Q: Which surface of the target does the binder cover?

A: The target is a VOC family protein from Capnocytophaga, and the binder, a nanobody, covers several strands and neighboring loop and helix residues. All structures and outcomes here are computed, not measured.

Q: These are the sequences, numbered sequentially rather than by an antibody scheme.

Target: MAININPFLQFNGNCRAAFEFYKNAFGGDFTMISTAEENALPIAENEKNLLVYIELPIGDIKLMGADMFPSMGDKLQLGNQNYVVINTTTQEEANKLFAVLSEGGTIETPIGEQYFGYYGSFTDKFGIGWMFLC

Starting binder: QVQLQESGGGLVQAGGSLRLSCAASGRTDYSPLSGWFRQAPGKEREFVAAVLRVIGKTYNADSVKGRFTISRDNAKNTVSLQMNSLKPEDTAVYYCAAREFKTKDVPGTWYWGQGTQVTVSS

Modelled complex:
């Protein structure tokens, strides 16, 4: 079997909203999705619809995600040491995706030419770091 | 289809320990959550513990927190439940369970083992 590497993204209650946002940007459909209620988890009433797991295929990889469950003692600390890198074949594709995915987030490096290539980076509105390289 | 087989049940004195094991076979790639439920006589089946096998995150019912530990071995397709500090109230038939997550075309469902008896005497 071939080795695959897929990002697993964690969220503070907004995993579904984040993945709907990613689906609108990248296209495709979720191949698996499940809530805490569907899994009979012993969590607070207001956590019943939070996601235990979701995945969105993109090319040869998939984005995977889940919510944290505060009633179970989960805590999420956002950091700056991990990014998901998006490689595109054209600068036009990179510009379009950068604009969509960075909306409402914090642009760290605007998309454009650098000495090492066509690059941009941002933290999106859900706290996920993204880099473009073309 | 997923087939589940429990083992490790039995009779134990209060304060003792048991380790349950669940071997899974068949198509497990759509069932990333596995766990244990139990049913005492005259009561409804209740959640005990589960593990999301992809990342190893565990979930425990309040009644067993600190006493029971669920673990997985993805290479062998097994999920185990280490039960410590057992109480007579833990007496039940314990069922291994696997949750098939829904897909666009297939609704989610539960797969169940046949159950293994745990009896805790005072």
């Amino acid at each position: 079997m071939a080795i695959n590497i897929n990002p697993f993204l964690q969220f503070n209650g907004n995993c579904r909203a984040a993945f709907e946002f990613y689906k609108n940007a990248f296209g495709g459909d979720f191949t698996m999705i499940s809530t805490a209620e569907e899994n009979a988890l012993p969590i607070a009433e207001n956590e019943k619809n939070l996601l235990v797991y979701i995945e969105l295929p993109i090319g040869d990889i998939k984005l995977m995600g889940a919510d944290m469950f505060p009633s179970m003692g989960d805590k999420l600390q956002l950091g700056n040491q991990n990014y998901v890198v998006i490689n595109t074949t054209t600068q036009e594709e990179a510009n379009k995706l950068f604009a969509v995915l960075s909306e409402g987030g914090t642009i760290e490096t605007p998309i454009g030419e650098q000495y090492f290539g066509y690059y941009g980076s941002f933290t999106d509105k859900f706290g996920i770091g993204w880099m473009f390289l073309c | 289809q997923v087939q589940l087989q429990e083992s490790g049940g039995g009779l134990v004195q209060a304060g003792g320990s048991l380790r349950l094991s669940c071997a899974a076979s068949g198509r497990t790639d759509y069932s990333p959550l596995s766990g244990w439920f139990r049913q005492a006589p005259g009561k409804e089946r209740e959640f005990v513990a589960a593990v999301l096998r992809v990342i190893g995150k565990t979930y425990n019912a309040d009644s067993v927190k600190g006493r029971f530990t669920i673990s997985r071995d993805n290479a062998k397709n097994t999920v185990s439940l280490q039960m410590n500090s057992l109480k007579p109230e833990d007496t039940a038939v314990y069922y291994c369970a696997a949750r098939e997550f829904k897909t666009k075309d297939v609704p989610g469902t539960w797969y169940w083992g046949q159950g293994t008896q745990v009896t805790v005497s005072s």

The first candidate changes binder valine 54 to alanine and phenylalanine 101 to arginine. What happens?

A: Val54, in CDR2, touches target Met64; Phe101, in CDR3, meets target Met32, Ser34, Asn39 and Tyr53. The pair is predicted to be very damaging. No reliable pose emerges, perhaps because both mutations remove nonpolar packing.

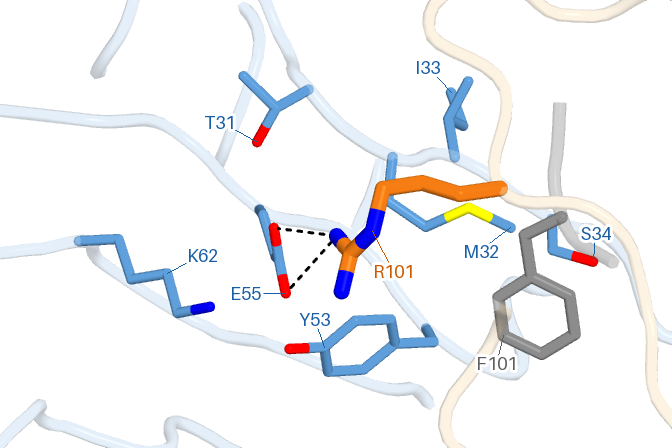
Phenylalanine 101 to arginine near target Met32, Ser34 and Tyr53, with the old side chain gray, the new orange and target residues blue. Throughout, dashed lines are the polar contacts of just the one model drawn; a bond that most other predictions lack is treated as absent in the text.

Q: What about arginine 99 to asparagine with lysine 104 to glutamate, in CDR3?

A: Arg99 hydrogen-bonds to the backbone of target Glu38, and Lys104 forms a salt bridge with target Asp29. This candidate is predicted to strengthen binding and becomes the working design. Asn99 keeps the backbone bond and adds one to target Asn39. That may outweigh Glu104 lying near the like-charged target Glu20, though neither mutation is isolated.

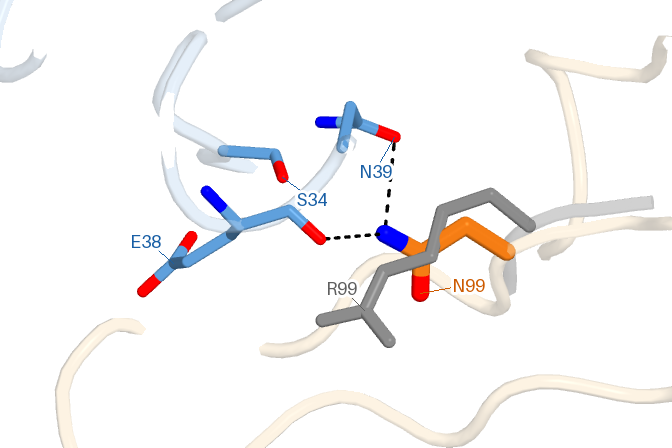
Arginine 99 to asparagine, with target Ser34, Glu38 and Asn39.

Q: And valine 54 to proline?

A: Val54 now rests against target Tyr53 and Met64. The calculation favors proline, which is carried forward. It keeps Met64, while binder Leu33 reaches target Val52 and binder Val106 gains a backbone hydrogen bond with target Glu38. Proline's ring may steady CDR2.

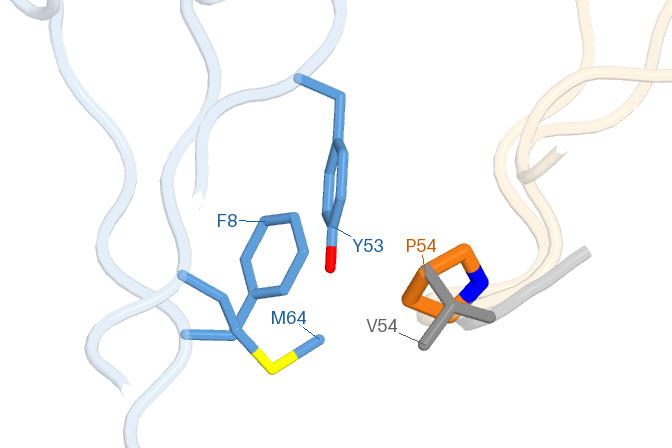
Valine 54 to proline, with target Phe8, Tyr53 and Met64.

Q: Tyrosine 59 to phenylalanine with aspartate 105 to tyrosine?

A: Tyr59, in CDR2, contacts target Leu41, Phe69 and Met72. Asp105, in CDR3, pairs with target Arg16 but lies near target Glu38. The candidate is inferior by the score. Phe59 trades Phe69 for target Val52, and Tyr105 hydrogen-bonds to target Asp29. Losing the salt bridge may be the cost.

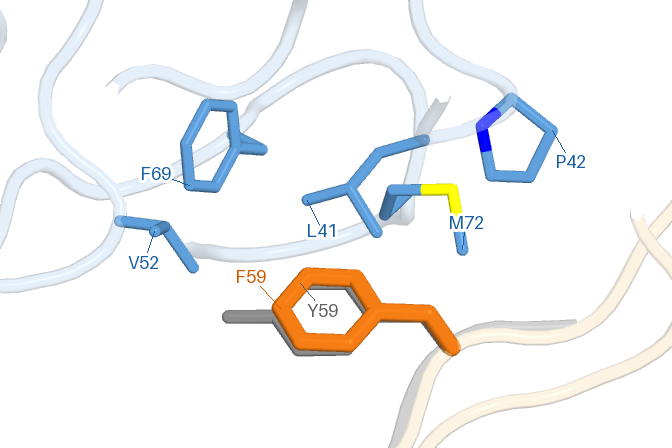
Tyrosine 59 to phenylalanine, with target Leu41, Val52, Phe69 and Met72.

Q: Aspartate 105 to tyrosine alone?

A: This again replaces the partner of target Arg16, and is predicted to be very harmful. Tyr105 meets target Asp29, but the salt bridge goes, as do the target contacts of binder Pro54 and Val106. The charge pair probably helps position CDR3, and Phe59 apparently softens its loss.

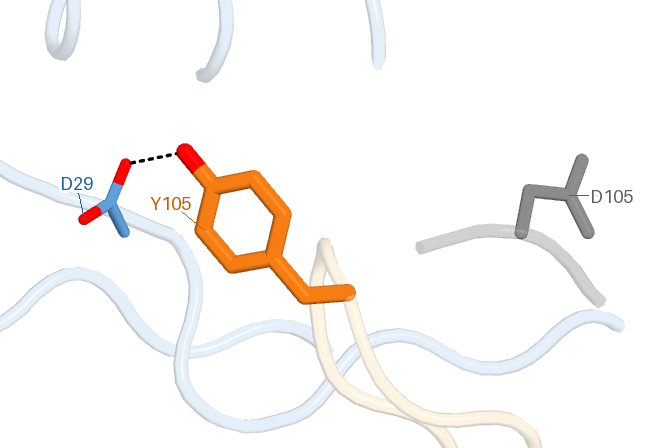
Aspartate 105 to tyrosine near target Asp29, with the old binder laid onto the new pose.

Q: What if leucine 33 to serine accompanies aspartate 105 to tyrosine?

A: Leu33, in CDR1, touches target Asn39 and Val52, while Asp105 pairs with target Arg16. The calculation strongly disfavors this and gives no dependable pose. Small, polar serine plausibly adds a packing loss to the missing salt bridge.

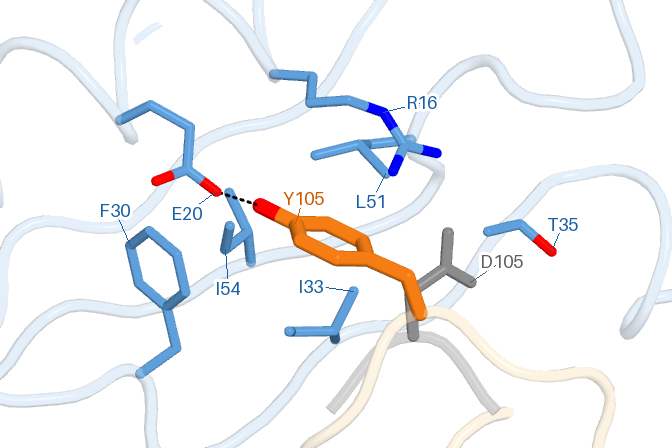
Aspartate 105 to tyrosine, with target Arg16, Glu20 and Phe30.

Q: Proline 32 to valine?

A: Pro32, in CDR1, lies against target Met32 and Tyr53. Valine is predicted to weaken binding. It touches target Ser34 instead, and binder Leu52 slips from target Tyr53 to Val52, suggesting that these neighbors fit less well together.

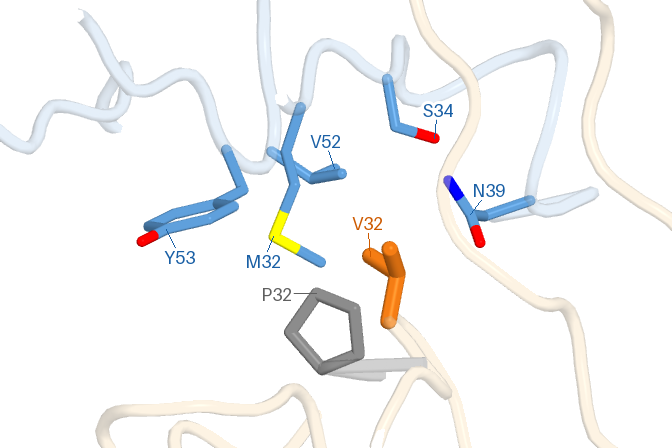
Proline 32 to valine, with target Met32, Ser34 and Tyr53.

Q: Asparagine 99 to glycine?

A: Asn99 hydrogen-bonds to target Glu38 and Asn39. Its replacement is predicted to be severely damaging, with no trustworthy pose. Glycine has no side chain for those bonds and may also loosen CDR3.

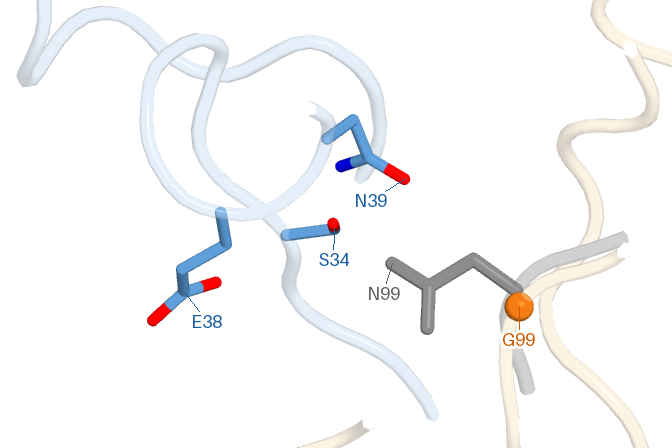
Asparagine 99 to glycine, with target Ser34, Glu38 and Asn39.

Q: Leucine 52 to isoleucine?

A: Leu52, in CDR2, contacts target Tyr53. The mutation is strongly disfavored by the calculation. Ile52 touches target Val52 as well, but binder Pro32 loses target Tyr53, Pro54 loses target Met64 and Tyr59 loses target Phe69. Branching nearer the backbone may disturb the surrounding fit.

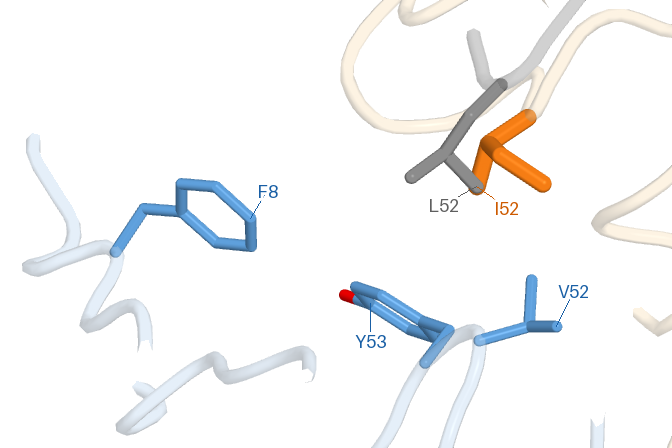
Leucine 52 to isoleucine, with target Phe8, Val52 and Tyr53.

Q: And proline 32 to valine together with leucine 52 to isoleucine?

A: Both old residues touch target Tyr53, and Pro32 also meets target Met32. The pair is predicted to be advantageous and becomes the working design, although each is disfavored alone. The pose shifts: Val32 spans target Met32 and Ser34, Ile52 meets target Val52, binder Ile55 reaches target Tyr53, and binder Tyr59 hydrogen-bonds to target Asp74. The two shapes seem to complement each other in this new position.

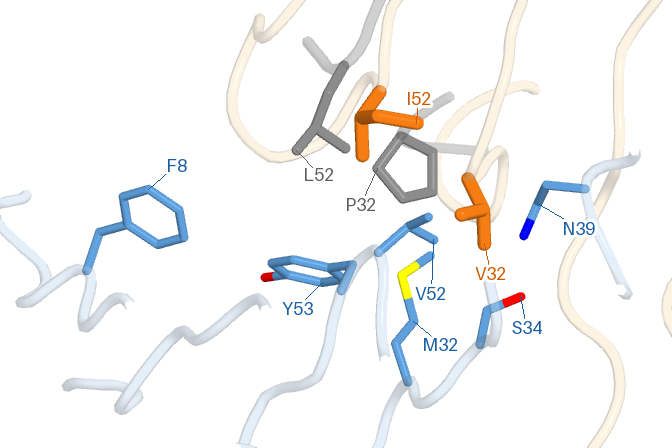
Proline 32 to valine and leucine 52 to isoleucine, with target Met32, Ser34, Val52 and Tyr53.

Q: Tyrosine 30 to phenylalanine with tyrosine 59 to histidine?

A: Tyr30, in CDR1, leans on target Met32; Tyr59 touches target Leu41 and Met72 and bonds to Asp74. This is far inferior by the score. Phe30 only grazes Met32, and the shorter His59 loses Asp74. Either loss could matter.

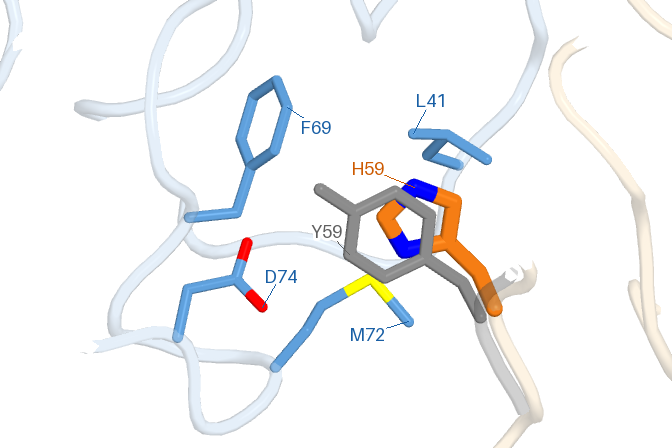
Tyrosine 59 to histidine, with target Leu41, Met72 and Asp74.

Q: Aspartate 29 to threonine with proline 54 to leucine?

A: Binder Asp29, in CDR1, brushes target Met32, and Pro54 now sits against target Tyr53. The combination is predicted to weaken binding greatly. Thr29 makes no lasting contact, while Leu54 touches both Met32 and Tyr53. The contacts hardly explain this; losing proline's rigidity is one possibility.

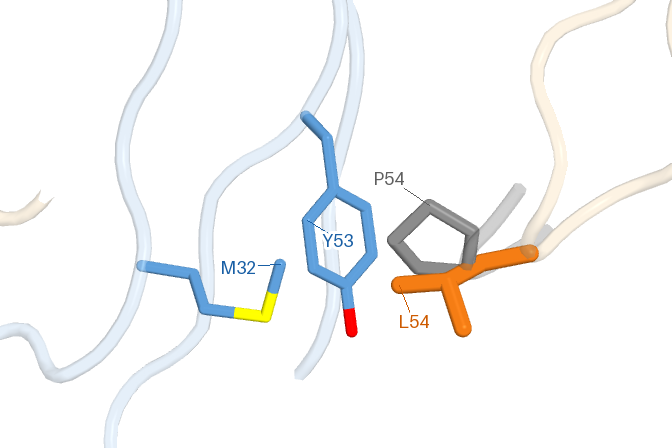
Proline 54 to leucine, with target Met32 and Tyr53.

Q: Tyrosine 30 to phenylalanine with leucine 33 to isoleucine?

A: Tyr30 contacts target Met32, and Leu33 target Asn39. Together these are predicted to be highly harmful. Ile33 keeps Asn39, but Phe30 scarcely reaches Met32. Binder Asn99 loses its bond to Asn39 and binder Phe101 leaves target Thr31 and Met32, so CDR1 may help seat CDR3.

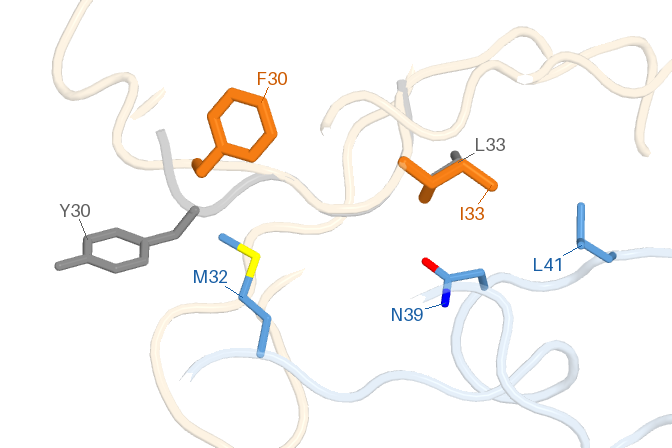
Tyrosine 30 to phenylalanine and leucine 33 to isoleucine, with target Met32, Asn39 and Leu41.

Q: Tyrosine 59 to glycine with phenylalanine 101 to leucine?

A: Tyr59 meets target Leu41, Met72 and Asp74, while Phe101 now covers target Thr31, Met32 and Ile33. The calculation heavily disfavors the pair and leaves the pose uncertain. Removing both rings probably sacrifices too much packing.

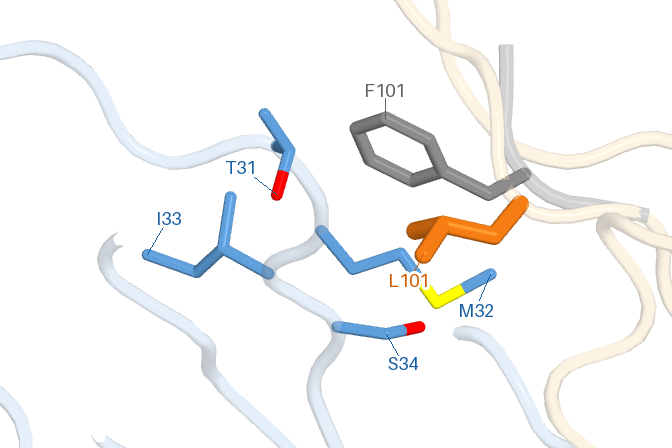
Phenylalanine 101 to leucine near target Thr31, Met32 and Ile33, with the variant laid onto the earlier pose.

Q: Asparagine 99 to threonine?

A: Asn99 still bonds to target Glu38 and Asn39. Threonine is predicted to be very damaging. It makes only faint contact with Glu38 and forms neither bond, probably because its hydroxyl lacks the amide's reach.

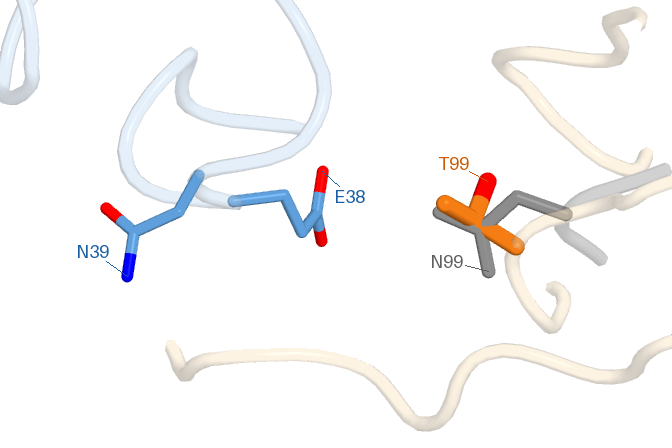
Asparagine 99 to threonine, with target Glu38 and Asn39.

Q: Phenylalanine 101 to tyrosine?

A: Phe101 lies along target Thr31, Met32 and Ile33. Tyrosine is predicted to be tolerated, scoring about the same, so the working design keeps phenylalanine. Tyr101 loses Thr31 but retains Met32 and Ile33, suggesting the ring does the work.

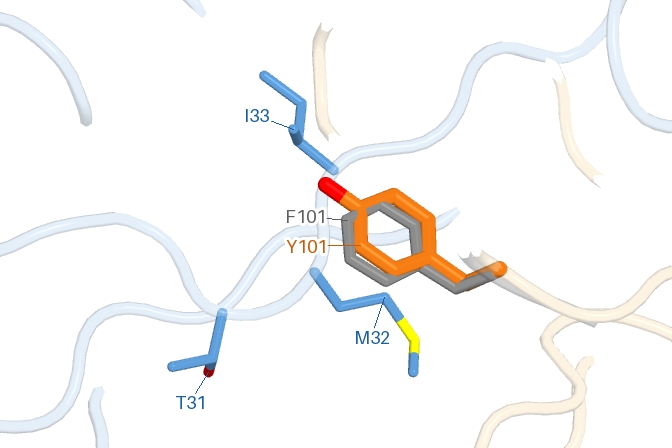
Phenylalanine 101 to tyrosine, with target Thr31, Met32 and Ile33.

Q: Which design is best overall?

A: The one that gains Val32, Ile52, Pro54, Asn99 and Glu104. It is far superior to the start by the score, with a confidently predicted interface.

Final binder: QVQLQESGGGLVQAGGSLRLSCAASGRTDYSVLSGWFRQAPGKEREFVAAVIRPIGKTYNADSVKGRFTISRDNAKNTVSLQMNSLKPEDTAVYYCAANEFKTEDVPGTWYWGQGTQVTVSS

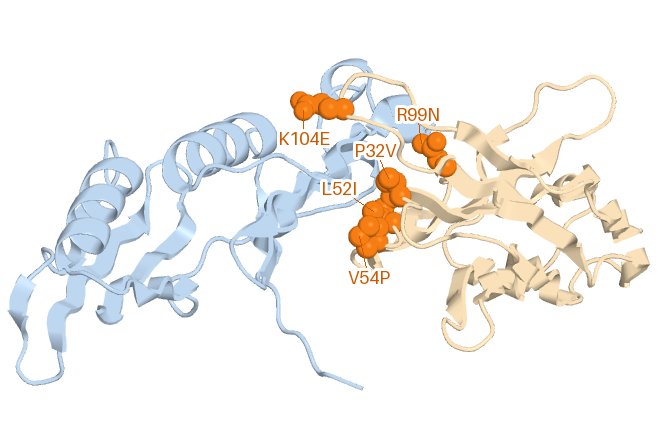
The final complex, with the target pale blue, the binder pale orange and side chains differing from the start as orange spheres.

Q: What does this target want from a binder?

A: The predictions favor closely fitted nonpolar side chains over its strands: an aromatic ring at binder position 101 on target Met32 and Ile33, proline at 54 beside target Tyr53, and Val32 and Ile52 as a pair. Around these, they favor Asn99 bonding to target Glu38 and Asn39, and Tyr59 reaching target Leu41, Met72 and Asp74. Tyr30 and Leu33 appear worth keeping, though they change only alongside other mutations.

The binder's framework Phe37 and Phe47 cover target Ala40 to Pro42, and its Lys57 pairs with target Asp74, but these are untested. The calculation disfavors glycine or threonine at 99, tyrosine in place of Asp105, and adopting Val32 or Ile52 without the other.